Q: The target is competence protein ComFB from Spirochaetota, possibly just one domain of it: MGLQENYNFDFLVNEAERMVLEELEHQLDSEKNKKICTCEECVLDMAALALNRLKPMYRASLMGTLYAHSLQESEYGEDVRNAVEEAISKVAKNPAHD

The starting design is a 63-residue minibinder: SAERQLRRNIAAMNREQLERLYRVFIEEIAERARANGGRLSPSDRRDVAIIRQMLEDQFRALQ

Predicted starting complex, target first:
């Protein structure tokens, strides 16, 4: 059985990526972070660091996807906010760009 | 299950949260239909019916 040959994996999505990118944009727009570098390299490092701290939220079904989105106002949403905050701080101290 | 957990989360939402989730629901339906030749799969149609009822029940409860 060739899984990738027989099945469509386009809906096997880590919903944490959307959440992290939305939260990262939100926090980088804040007053306390106005001087933080937002170049592509730094932003990608921030996103990667935040994602690596979070429990993955892979969903494939519509039901699972809606459940994942419903968690934004919950404990997982707090985890996202904290992971992003720490990622910004870490990258700001050691920028990815030269 | 995801269904039970989603039902619990929806039932705890205020109107603003519910409206945001409803928008996600509509956007996901459109994206999945696009990916499947303009139609929802049988499993997605099943999920739509169940989720729509959850959302409608909570909108009614918040009136």
């Amino acid at each position: 059985m060739g899984l990738q040959e027989n099945y469509n994996f386009d809906f096997l999505v880590n919903e944490a990526e959307r959440m992290v990118l939305e939260e990262l944009e939100h926090q980088l727009d804040s007053e306390k972070n106005k001087k933080i570098c937002t170049c592509e390299e730094c932003v990608l490092d921030m996103a990667a660091l935040a994602l690596n701290r979070l429990k993955p939220m892979y969903r494939a079904s519509l039901m699972g996807t809606l459940y994942a989105h419903s968690l934004q106002e919950s404990e997982y949403g707090e985890d996202v906010r904290n992971a992003v905050e720490e990622a910004i701080s870490k990258v700001a101290k050691n920028p990815a760009h030269d | 299950s995801a269904e039970r957990q989603l039902r619990r989360n929806i039932a705890a939402m205020n109107r603003e949260q519910l409206e945001r989730l409803y928008r996600v629901f509509i956007e996901e339906i459109a994206e999945r239909a696009r990916a499947n030749g303009g139609r929802l799969s049988p499993s997605d149609r099943r999920d739509v019916a169940i989720i729509r009822q959850m959302l409608e029940d909570q909108f009614r409860a918040l009136q």

How does it sit?

A: Every structure and binding change here is computed, not measured in the lab. Three binder helices gather around the target's helical stretch from L62 to S70. Helix 1 meets target M63, L66, Y67 and S70. Helix 2 runs past target E73, H69, L66, T65 and L62 to reach F11, while helix 3 covers target L62, M63 and L66. This design is the first incumbent, the best so far, on which each step builds.

Q: How would you rate D47K as a change to binding?

A: Harmful, most likely. In helix 3, D47 packs against target L62 and M63 and hydrogen-bonds to the M63 backbone. With lysine, no reliable binding arrangement emerges, so its contacts are unknown. A long, positive side chain may fit poorly so near the target's backbone.

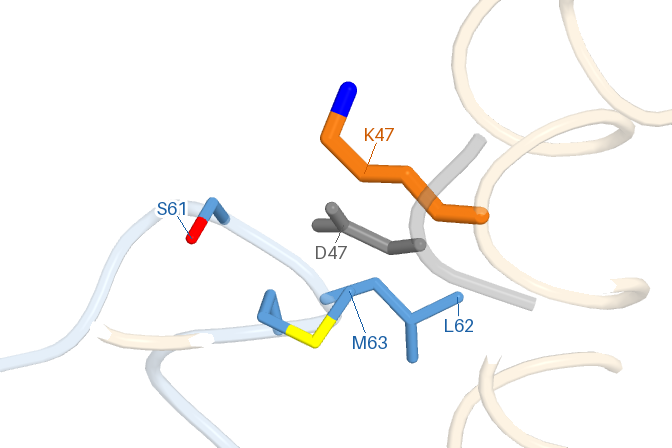
D47K beside target S61, L62 and M63, with the old side chain gray, the new one orange and target residues blue. In every panel, a dashed line is a polar contact in that particular model; a bond that most other predictions lack is treated as absent in the text.

Q: What's the predicted effect of Q5E?

A: Neutral. Q5, in helix 1, lies against target Y67 and hydrogen-bonds to it. Glutamate keeps the packing without the bond, which suggests the bond adds little.

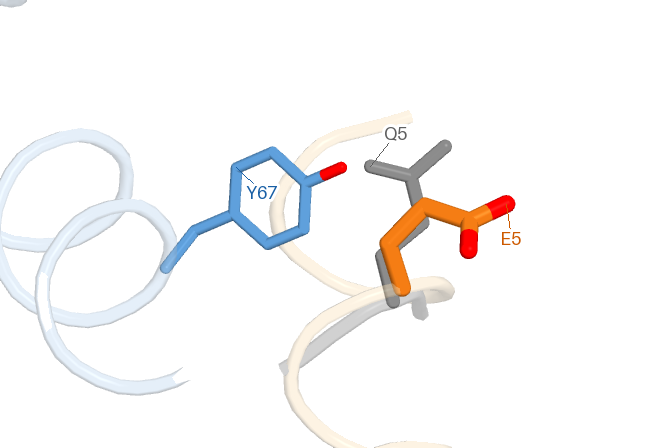
Q5E with target Y67.

Q: After D44W, how well does the binder bind?

A: Probably about as well as before. D44, in helix 3, only grazes target L62, whereas tryptophan packs against it. However, binder E28 loses its packing on target L62, and binder R32 loses both packing and a backbone hydrogen bond with target S61. Gain and losses may cancel.

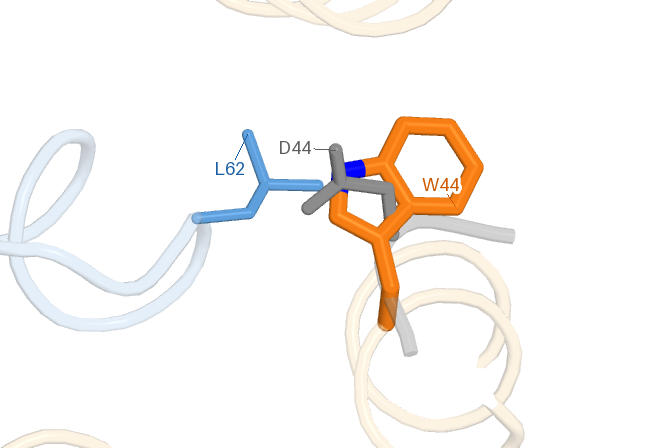
D44W with target L62.

Q: Which is predicted to bind more tightly, the E28S variant or the incumbent?

A: Neither; they look equivalent. E28, in helix 2, rests on target L62 and T65. The shorter serine just brushes those two and target L66, and binder R32 loses its hydrogen bond to the target's S61 backbone. These contacts appear dispensable.

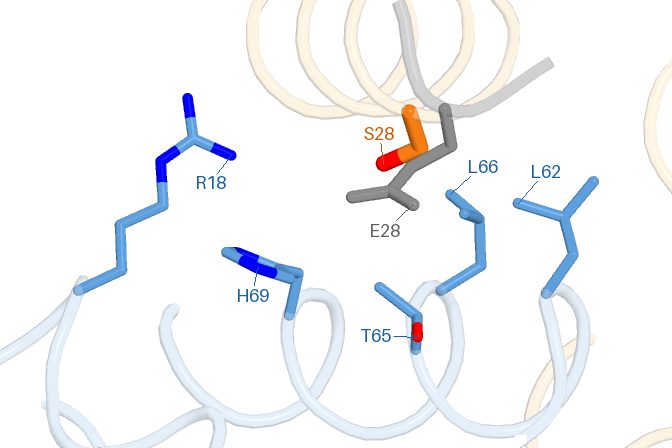
E28S with target L62, T65, L66 and H69.

Q: How does I50V rate?

A: Neutral, most likely. Both side chains pack on target M63 from helix 3. Valine is one carbon smaller but still branched and hydrophobic, which seems sufficient.

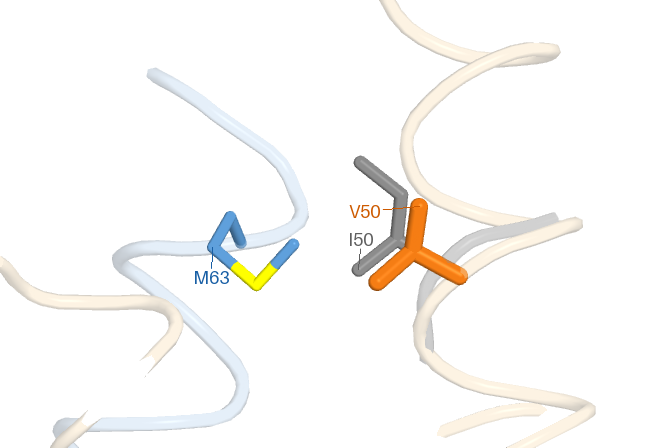
I50V with target M63.

Q: What effect is expected from R32H?

A: Neutral. From helix 2, R32 packs on target F11, S61 and L62 and hydrogen-bonds to target T65 and the backbone of A60 and S61. Histidine keeps the packing but none of the bonds. Meanwhile, binder F25 gains target L62, and binder E28 shifts from target L62 to L66. Packing may matter more here than hydrogen bonding, or the rearrangement may compensate.

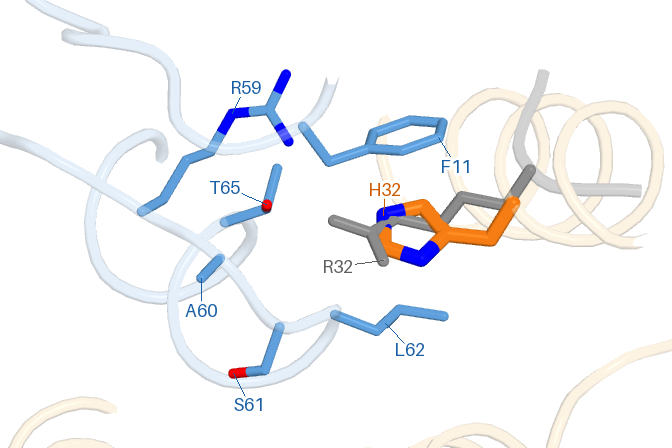
R32H with target F11, A60, S61, L62 and T65.

Q: How well does the binder bind with D47R?

A: Probably less well than before. Arginine still reaches target L62 but gives up aspartate's packing on target M63 and its backbone hydrogen bond. Together with lysine, this suggests that long, positive side chains suit the spot poorly. The starting design remains the incumbent.

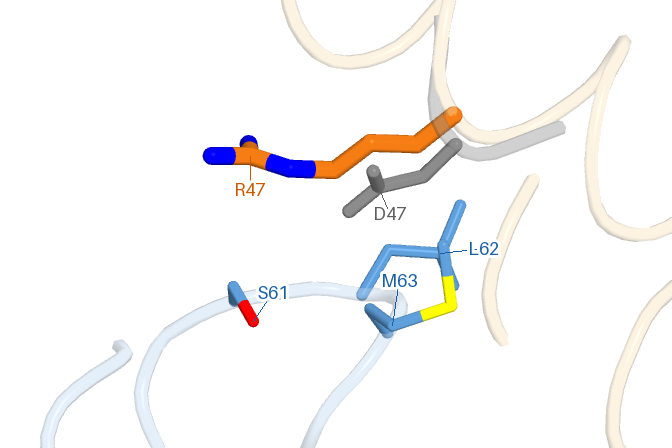
D47R with target S61, L62 and M63.

Q: Compare the A2D variant with the incumbent: which binds more tightly?

A: The A2D variant, by a large predicted margin. At the start of helix 1, alanine makes only glancing contact with target M63, G64 and Y67. Aspartate packs against target R59, G64 and Y67 and forms a salt bridge with R59. Pairing opposite charges while filling out a loose contact plausibly explains the gain. A2D is carried forward in the new incumbent.

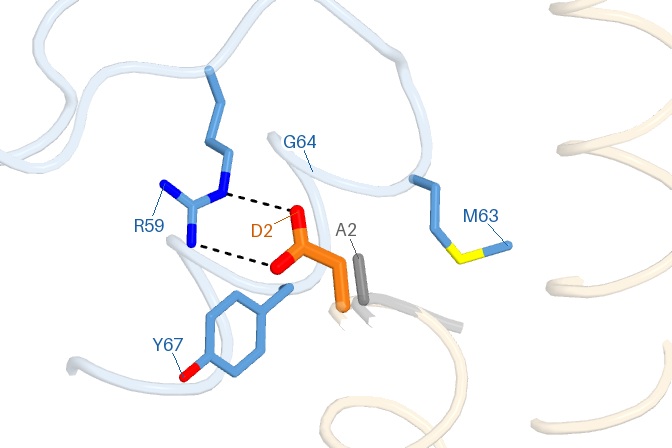
A2D with target R59, M63, G64 and Y67.

Q: What rating would you give N9S?

A: Harmful, most likely. N9, in helix 1, both packs on target S70 and hydrogen-bonds to it. Serine retains a hydrogen bond but loses the packing, so the bond alone seems insufficient.

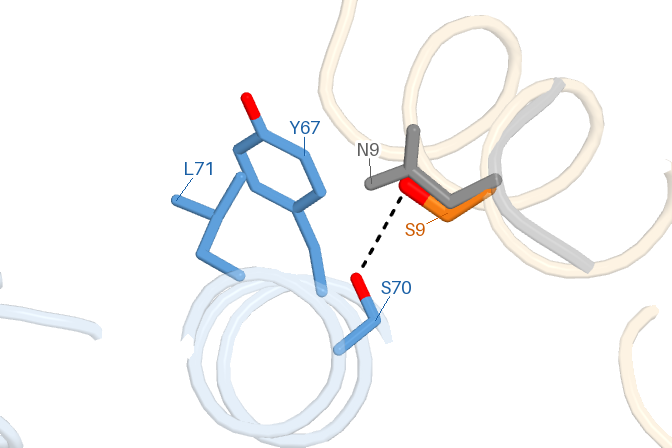
N9S with target Y67, S70 and L71.

Q: What is the modelled effect of L6F?

A: Neutral. L6, in helix 1, sits against target L66 and Y67. The larger phenylalanine also reaches target M63 and S70, and binder M54 picks up target M63, while binder D2 loses its packing on target G64. There is apparently room for a ring, but no net reward.

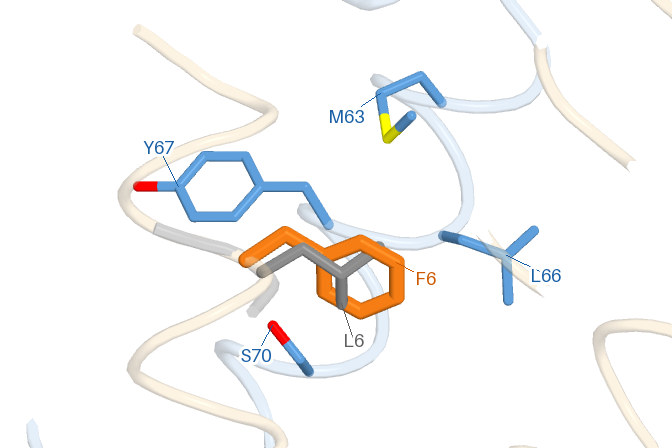
L6F with target M63, L66, Y67 and S70.

Q: After Q5D, how well does it bind?

A: Probably about as well as before. Like glutamate, aspartate stays against target Y67 without glutamine's hydrogen bond. Even a shorter acidic side chain appears acceptable.

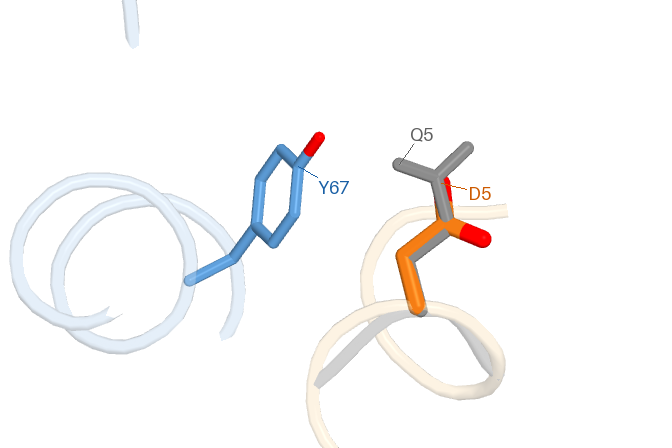
Q5D with target Y67.

Q: Between the D47V variant and the incumbent, which is expected to bind more tightly?

A: Neither; they look equivalent. Valine packs on target L62 and M63 but cannot make aspartate's backbone hydrogen bond. Binder L21 gains packing on target H69, while binder E28 and I51 lose theirs on target L62. Losing that bond is therefore unlikely to explain the lysine and arginine results by itself; their length or charge is the likelier problem.

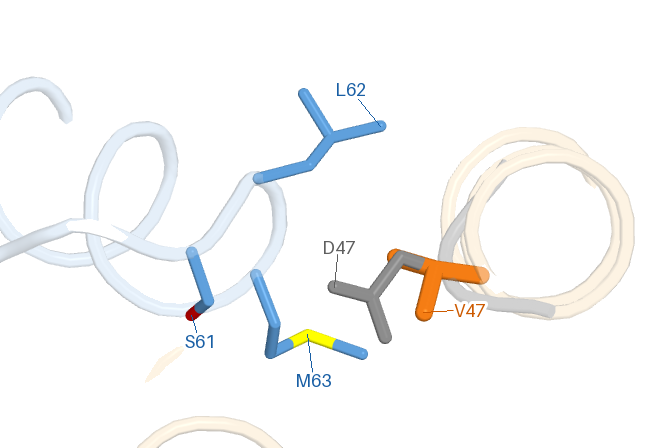
D47V with target S61, L62 and M63.

Q: How would you rate R20M?

A: Beneficial, most likely. R20, in helix 2, forms a salt bridge with target E73. Methionine gives that up and only skims target H69, while neighbouring binder L21 gains packing on H69. The contacts don't readily explain the improvement, since that L21 contact also appears with the neutral D47V. R20M joins A2D in the incumbent.

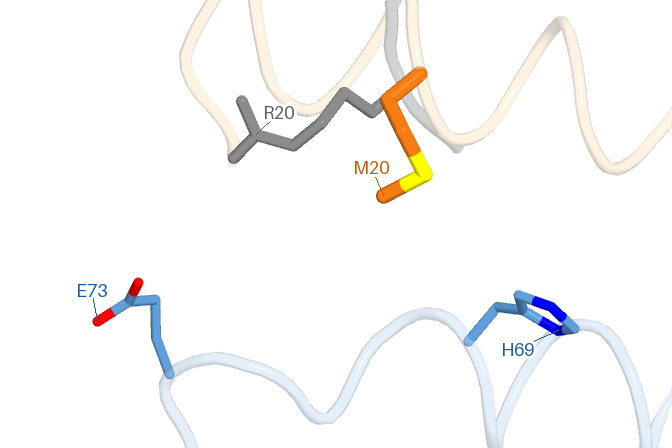
R20M with target H69 and E73.

Q: What's the predicted effect of N9P?

A: Negative, and strongly so. Proline packs on target Y67 and S70 but loses asparagine's hydrogen bond to S70. Binder L6 gains target M63, but binder D2 loses its packing on target R59 and Y67, and binder E3 loses target M63. Proline lacks the backbone NH that a helix relies on, so it may distort helix 1 and loosen these contacts.

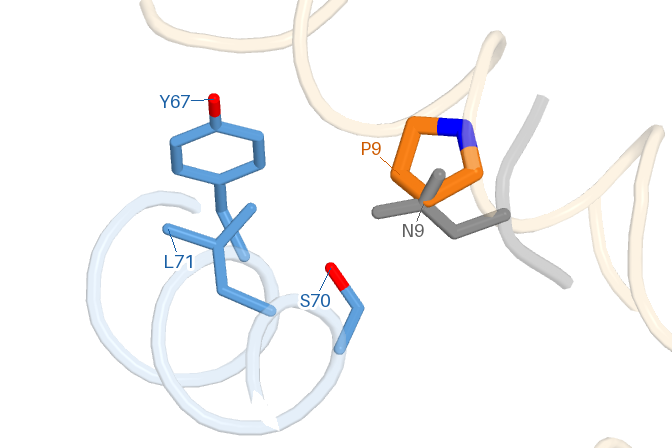
N9P with target Y67, S70 and L71.

Q: With Q5E made on the current incumbent, how well does the binder bind?

A: Probably about as well as before. Glutamate again keeps the packing on target Y67 and drops the hydrogen bond, so the tolerance holds alongside A2D and R20M.

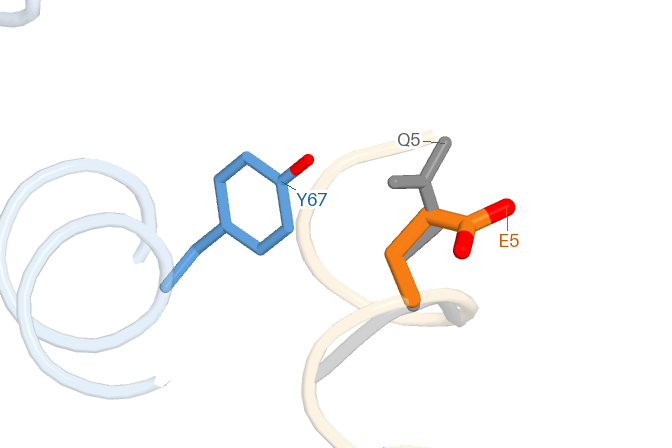
Q5E with target Y67.

Q: Which binds more tightly in the predictions, the L21V variant or the incumbent?

A: Neither; they look equivalent. L21, in helix 2, packs on target L66 and H69, which the shorter valine hardly reaches. Binder V24 and F25 may cover that patch well enough already.

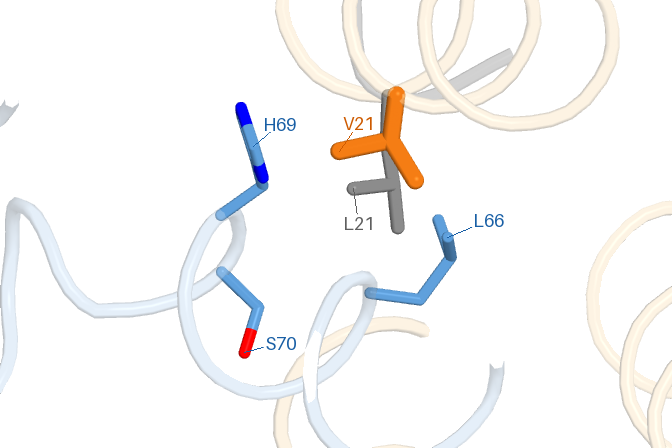
L21V with target L66, H69 and S70.

Q: Which design comes out best overall?

A: The one carrying A2D/R20M, with a confidently modelled interface and far better predicted binding than the start: SDERQLRRNIAAMNREQLEMLYRVFIEEIAERARANGGRLSPSDRRDVAIIRQMLEDQFRALQ

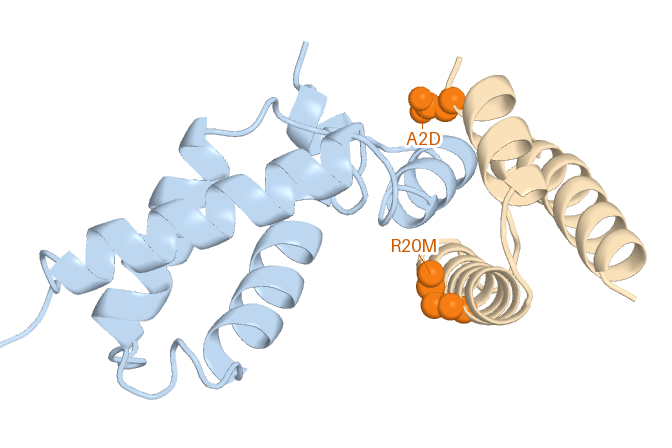
The whole final complex, with the target pale blue, the binder pale orange and the changed side chains, A2D/R20M, as orange spheres.

Q: What does this target want from a binder?

A: The predictions favor hydrophobic cover for target L62, M63, L66, Y67 and H69, supplied by binder L6, L21, V24, F25, I50 and I51, with binder R32 and A35 reaching target F11. Phenylalanine at binder position 6, or valine at 21 or 50, is tolerated without gain.

The clearest preferences lie on binder helix 1: aspartate at position 2, pairing with target R59, and asparagine at 9, both packing on and hydrogen-bonding to target S70. Binder position 47 favors a compact side chain such as aspartate or valine. At binder position 20, methionine is favored over arginine despite the lost salt bridge, and the side-chain hydrogen bonds from binder positions 5 and 32 look optional.

The predictions argue against lysine or arginine at binder position 47, and against serine or especially proline at 9. Extra bulk, as at binder positions 6 and 44, adds contacts without improving predicted binding.